Client: The target is a FeoA family protein from an unclassified Hydrogenobaculum.

Target sequence: MRLVEATQDKELKIKGYVVKGHNENPGWKRKLISMGIVPGVSVKILRKDDRNMILKVYNSRISICNCLADKVEVE

Starting binder: MKDYKLIKAQFIEDEDGDEFFYFLFESKDKKKFINFIIVYENNQWLLYARTINPDKIVSSDSKMLKYKGKTFAEALLLIAEVLEKNQ

Predicted structure:
């Protein structure tokens, strides 16, 4: 399941990144990883709108655009 | 003066073969996280760092600091230097 489509307020586990169908711009992976969005980490969607979502990662709150959330697989 | 605790160290390899050496540190007062990424690109080792304050919402569009090391070991030493400067 893509993070962009996941249920709000549910504990999710990062599976990996969606590399197929995306370009060779590796900067988006560094953006995600530098926010703590890495395989095996638990996250929760605290809020989302038509552009962005707020995630809880560890004891932090981060904002990512829905375009980045569409590049992340969760379970 | 802040001391830091290593929370996570992880080697990440995706289907494209991109490799990331990820390190997450938390200050012992829990007021700061620092995320580090080491990558090898264009015949050089790069260290990226992003600081996250738990009291604020940090955007994926915020600036990452970038450092260059000649070797992987030098990139690791740069992590130690960044942690020292954020005391």
């Amino acid at each position: 399941m893509r993070l962009v489509e996941a249920t709000q307020d549910k504990e999710l586990k990062i599976k990996g990144y969606v590399v197929k169908g995306h370009n060779e711009n590796p900067g988006w992976k560094r953006k995600l990883i530098s926010m703590g969005i890495v395989p095996g980490v638990s996250v929760k969607i605290l809020r989302k709108d038509d552009r962005n979502m707020i995630l809880k990662v560890y004891n932090s709150r981060i904002s990512i655009c829905n375009c980045l959330a569409d590049k992340v697989e969760v379970e | 003066m802040k001391d830091y605790k290593l929370i996570k160290a992880q080697f990440i390899e995706d289907e494209d073969g991109d490799e990331f050496f990820y390190f997450l540190f938390e200050s012992k007062d829990k007021k700061k996280f620092i995320n580090f990424i080491i990558v090898y690109e264009n015949n050089q080792w790069l260290l990226y760092a992003r600081t996250i304050n738990p009291d604020k919402i940090v955007s994926s569009d915020s600036k990452m600091l970038k450092y260059k090391g000649k070797t992987f070991a030098e990139a690791l030493l740069l992590i130690a230097e960044v942690l020292e400067k954020n005391q």

Consultant: Every structure and binding outcome here is predicted from a modeled interface, not measured.

Client: What does the first step, P54T in a binder loop, do?

Consultant: Predicted binding is improved. Proline only grazes target N59, S60 and R61, whereas threonine settles against N59, and binder F33 gains contact with target S60. Removing the rigid proline may let the loop fit more closely. This design becomes the parent.

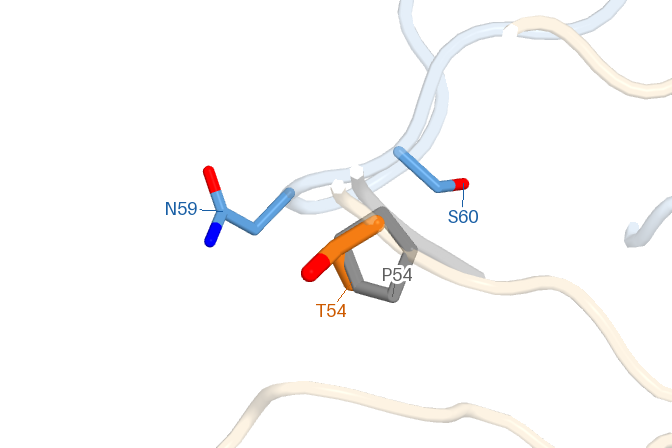
P54T beside target N59 and S60, with the old side chain gray, the new one orange and target residues blue. Each close-up shows one of several predicted models, with close polar atoms joined by dashes; some don't hold up in repeat predictions, and the text doesn't count them.

Client: What about F33Y, in the binder's third strand?

Consultant: Predicted binding is unchanged, so the parent stays. Tyrosine still rests on target Y58 and N59 and adds a hydrogen bond to N59, but leaves target S60, perhaps an even trade.

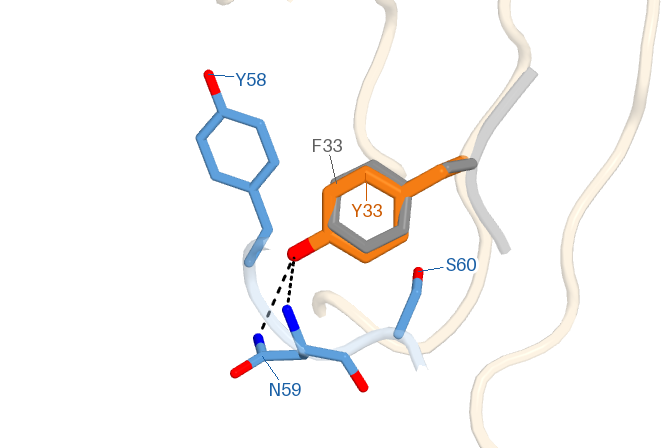
F33Y with target Y58, N59 and S60.

Client: And I37V, along the same strand?

Consultant: The predicted effect is neutral, and isoleucine stays. The shorter valine keeps target I33 and S34, while both it and binder M64 lose target R30, suggesting those two contacts are dispensable.

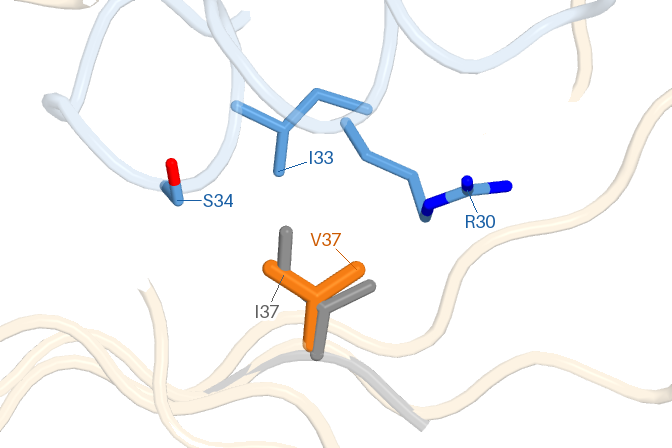
I37V with target R30, I33 and S34.

Client: How do F20I, I37F, R50W and T54N fare together?

Consultant: They are strongly disfavored by the calculation and dropped. Binder I20 loses the ring's close fit against target K29, R30 and I33. Binder W50 still covers target S34 and M35 but lacks arginine's hydrogen bond to S34. Binder F37 keeps its partners, and N54 adds a hydrogen bond to target S60. Either loss could matter, but neither is isolated.

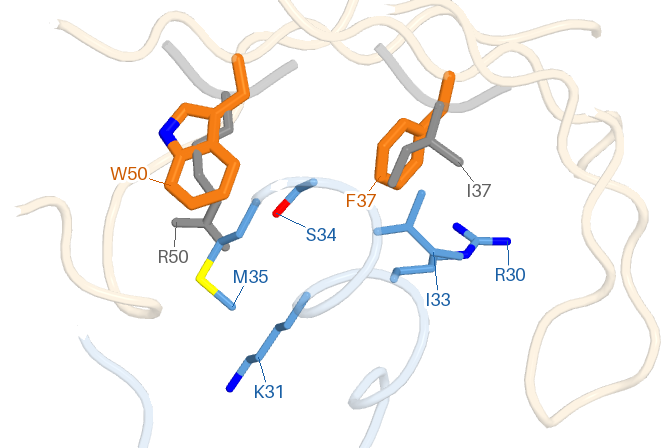
I37F and R50W with target R30, I33, S34 and M35.

Client: What happens with R50D alone, in the fourth strand?

Consultant: Predicted binding is sharply reduced, so arginine stays. Its long side chain hydrogen-bonds to target S34 and lies against M35, whereas aspartate hardly reaches S34. Binder V58 also loses target M35, and binder D61 its salt bridge to target K31. Both reach and polar chemistry probably matter here.

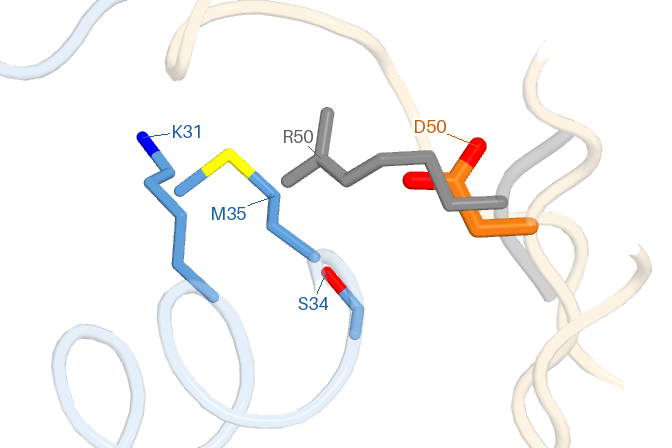
R50D with target K31, S34 and M35.

Client: And N35E, in the third strand?

Consultant: The predicted effect is strongly negative, and the mutation is dropped. Asparagine hydrogen-bonds to the backbone of target S34 and G36. Glutamate is longer, charged and unable to donate such bonds, a plausible cause. The variant cannot be placed reliably on the target, however, so its contacts are unknown.

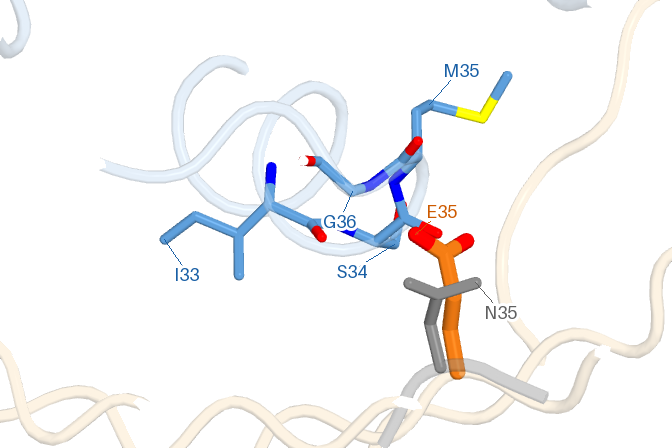
N35E laid onto the parent's pose, with target I33, S34, M35 and G36.

Client: The next step combines D14H, E15D, D18N and R50T. How does it fare?

Consultant: Predicted binding is greatly reduced, and none is kept. Binder D14 and D18, on the first two strands, form salt bridges with target K29 that histidine and asparagine do not replace. Binder position 15 loses only a faint contact, while T50 gives up the hydrogen bond to target S34 and the contact with M35. Both regions may contribute.

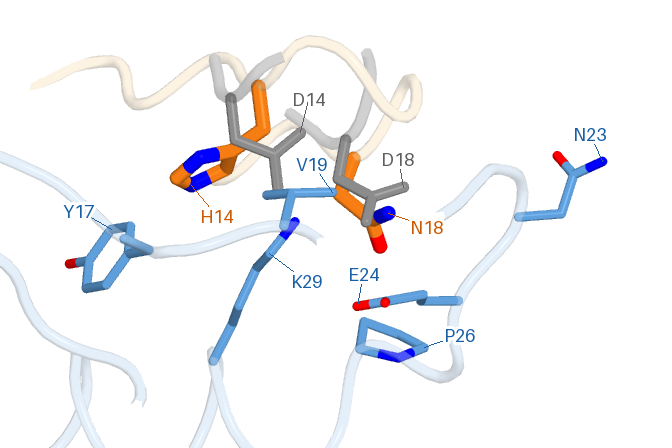
D14H and D18N with target Y17, V19, P26 and K29.

Client: What about F33L, Y48F, V58T and M64L?

Consultant: Predicted binding is unchanged, as is the parent. Binder L33 retains only target S60, and binder L64 withdraws from target R30 and mostly from S34. Binder F48 still meets target R30. Binder T58 preserves the contact with target M35 and the backbone hydrogen bonds to R61 and S63, plausibly because threonine is shaped like valine.

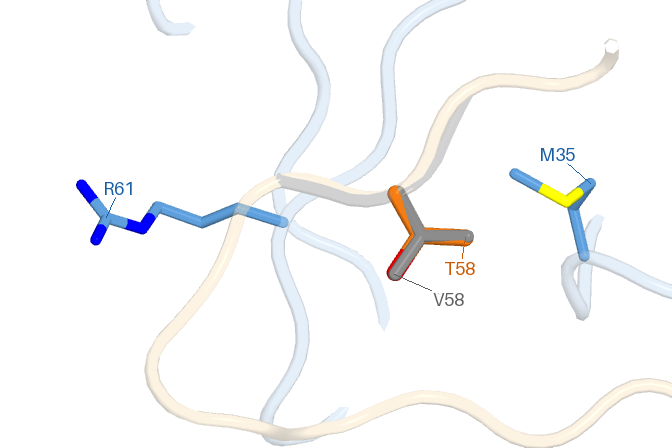
V58T with target M35 and R61.

Client: And Y22F, in the second strand?

Consultant: The calculation neither favors nor disfavors it, so tyrosine stays. The ring still covers hydrophobic target I33 and V38 and now meets G36. The hydroxyl appears unnecessary.

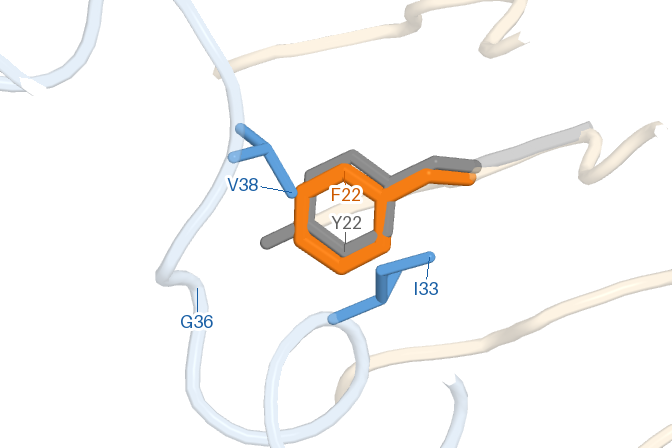
Y22F with target I33, G36 and V38.

Client: What comes of K8R, D16E, I57V and G69A?

Consultant: The predicted effect is positive, and all four enter the parent. In the binder's first strand, R8 trades contact with target V38 for a hydrogen bond to the P39 backbone, while keeping V41. In the loops, binder E16 retains target V19 and the K29 salt bridge, and binder V57 keeps target I54, I62 and S63 but releases R61. Binder position 69, in the fifth strand, has no stable target contact either way. The new hydrogen bond is a possible explanation, but no single mutation can take the credit.

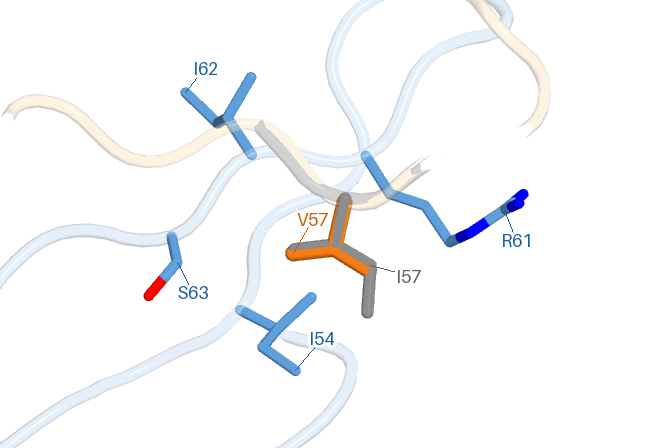
I57V with target I54, R61, I62 and S63.

Client: How about R8K, Q10Y, D14E and I52F?

Consultant: The calculation strongly disfavors them, so the parent stands. Binder positions 8 and 10 both lose their hydrogen bonds to the target P39 backbone. Binder E14 still pairs with target K29, but binder E16 and D18 no longer do. These polar losses may outweigh the added contact between binder F52 and target I62.

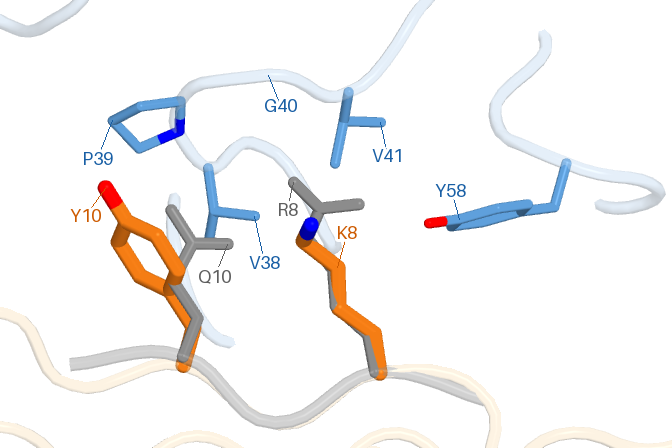
R8K and Q10Y with target V38, P39 and V41.

Client: And Q10K, D14E, L24E and R50H?

Consultant: Predicted binding is again greatly reduced, and the set is dropped. Binder K10, E14 and H50 preserve the polar links to target P39, K29 and S34, respectively. However, charged binder E24 only brushes target Y58, where leucine fits closely, and binder R8 loses its bond to target P39. The contacts do not clearly explain so large a decline.

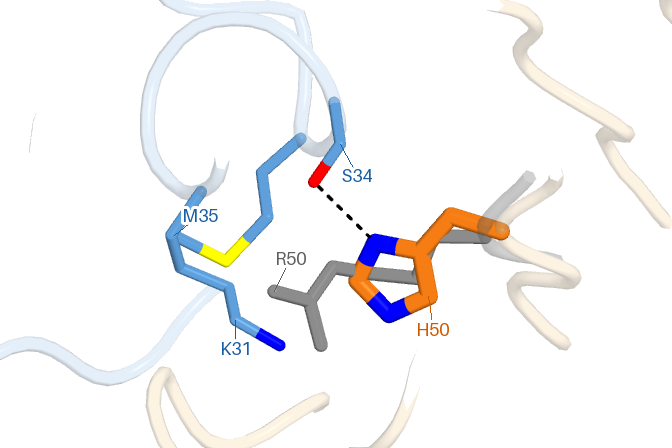
R50H with target K31, S34 and M35.

Client: What do E16M, E41K, R50L and I52G do?

Consultant: Their predicted effect is strongly negative, and none carries forward. Replacing the two acids removes salt bridges to target K29 and R30. Binder L50 touches target S34 without a hydrogen bond, and neither it nor G52 reaches target M35. The cost may be spread across these losses.

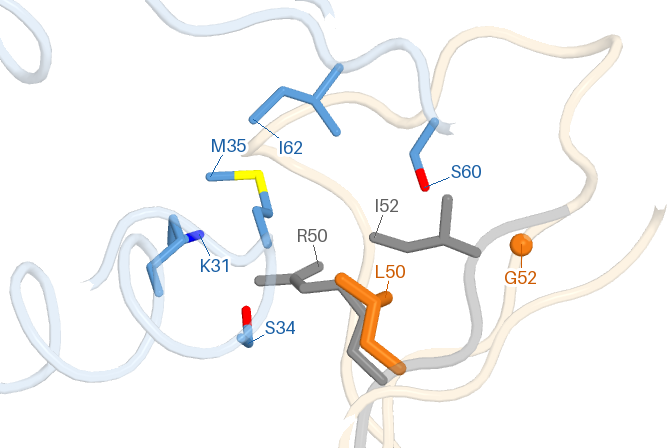
R50L and I52G with target S34, M35 and I62.

Client: What about F33M by itself?

Consultant: Predicted binding is unchanged, and phenylalanine stays. Methionine keeps target Y58 and N59 while losing target S60, so an aromatic ring seems optional here.

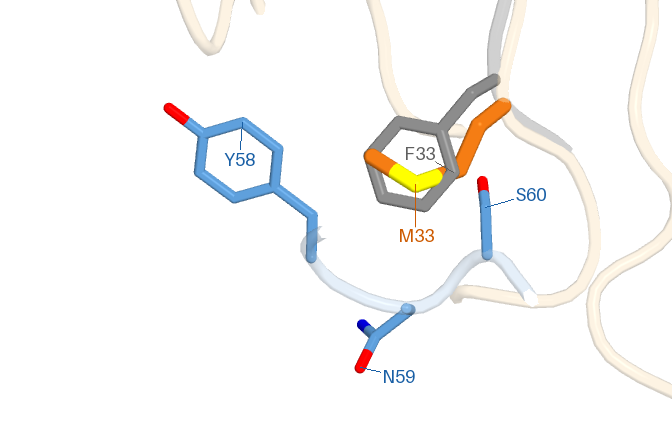
F33M with target Y58, N59 and S60.

Client: And Q10L, D18E, F20V and F33V?

Consultant: This step is disfavored by the calculation and dropped. Binder L10 meets target V38, but neither it nor binder R8 hydrogen-bonds to target P39. The smaller valines reach less: binder V20 keeps only target I33, and binder V33 only target Y58. Binder E18 pairs with both target K29 and R30, apparently too little compensation, especially as binder E16 loses its salt bridge.

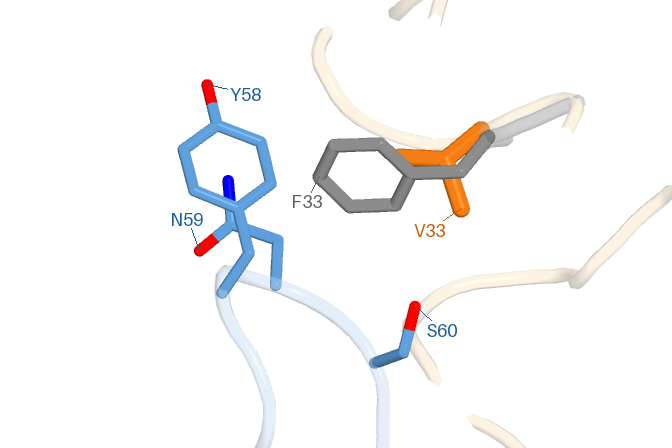
F33V with target Y58, N59 and S60.

Client: What does the reversion E16D do?

Consultant: Its predicted effect is neutral, so glutamate stays. Either acid touches target V19 and pairs with K29, suggesting that D16E alone does not explain the earlier gain.

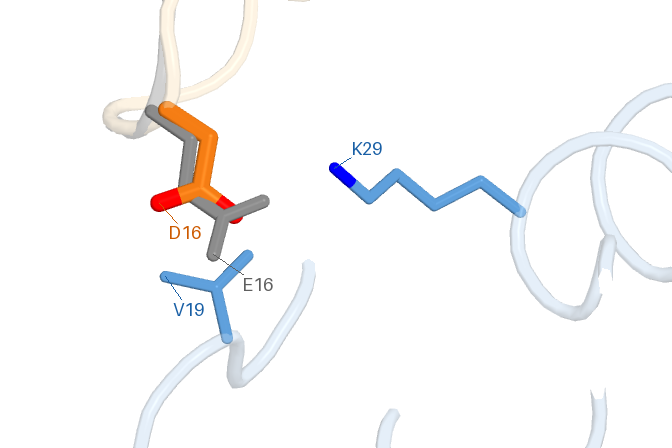
E16D with target V19 and K29.

Client: How do K30G, F33I, Y40F and D55E fare?

Consultant: They leave predicted binding unchanged and are not kept. Binder G30, in a loop, gains a backbone hydrogen bond to target N59, while binder I33 keeps N59 but loses target Y58 and S60, possibly a balanced exchange. As before, binder position 40 has no lasting target contact, and 55 just skims target R61.

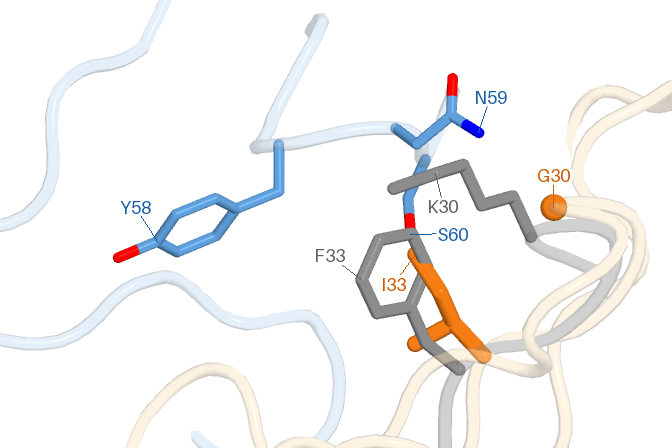
F33I and K30G with target Y58, N59 and S60.

Client: What about I12Y, E41A, Y48L and V58L?

Consultant: Predicted binding is sharply reduced, so the parent stays. Binder Y12 keeps target P39 but exchanges I33 and V38 for Y17. Binder A41 cannot form the salt bridge to target R30, though binder L48 still touches that residue. Binder L58 retains its backbone bonds but shifts from target M35 to I62. Lost hydrophobic fit and charge pairing may both contribute.

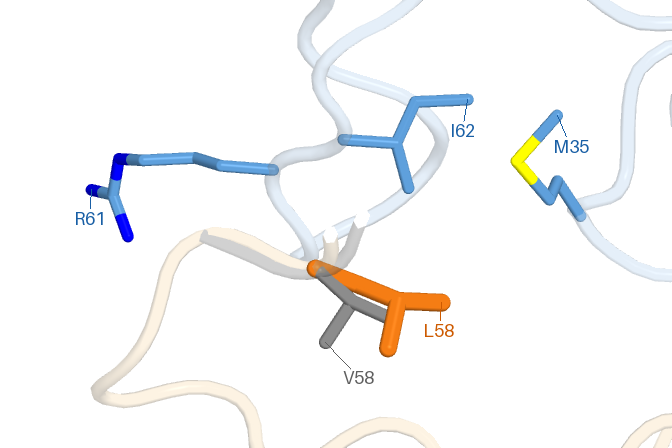
V58L with target M35, R61 and I62.

Client: And E15Q, in the loop between the first two strands?

Consultant: The predicted effect is neutral, and glutamate stays. Glutamine sits more closely against target V19, with no evident benefit.

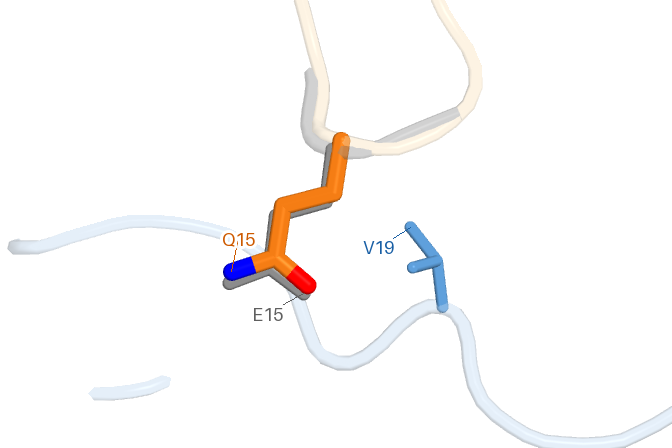
E15Q with target V19.

Client: Which design comes out best overall?

Consultant: The parent carrying P54T, K8R, D16E, I57V and G69A. Its predicted binding is greatly improved over the start, and its interface is modeled with confidence.

Final binder: MKDYKLIRAQFIEDEEGDEFFYFLFESKDKKKFINFIIVYENNQWLLYARTINTDKVVSSDSKMLKYKAKTFAEALLLIAEVLEKNQ

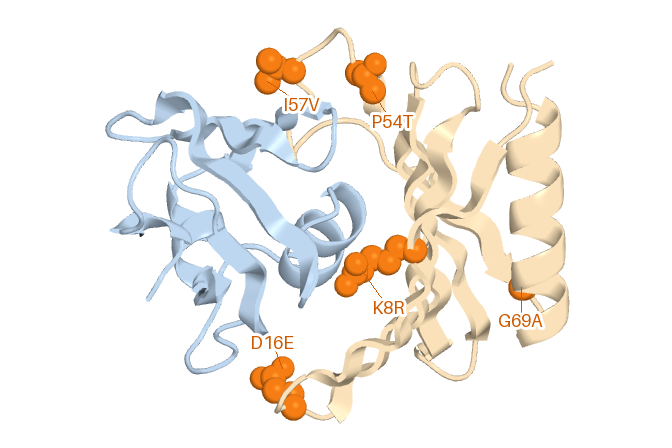
The final complex, with the target pale blue, the binder pale orange and side chains that differ from the start as orange spheres.

Client: What does this target want from a binder?

Consultant: The predictions favor hydrophobic cover for target I33 and V38, supplied by binder I12, F20, Y22 and I37, with hydrogen bond donors around it. Binder N35 reaches the backbone of target S34 and G36, binder R50 reaches target S34, and binder R8 and Q10 reach the target P39 backbone. Single mutations give the clearest support for keeping N35 and R50.

The favored design also meets the target's positive charges with acids: binder D14, E16 and D18 at target K29, binder E41 at target R30, and binder D61 at target K31. Binder V58 and S60 pair backbone to backbone with the target strand at R61 and S63, and threonine is preferred to proline at binder position 54. Binder position 33 tolerates several sizable, uncharged side chains.

The predictions argue against acids at binder positions 35 and 50, and every step replacing R50 is strongly disfavored. On the less direct evidence of combined mutations, they also favor keeping the salt bridges and the bonds to target P39, and avoiding a smaller side chain at binder position 20 or a bulkier one at 12.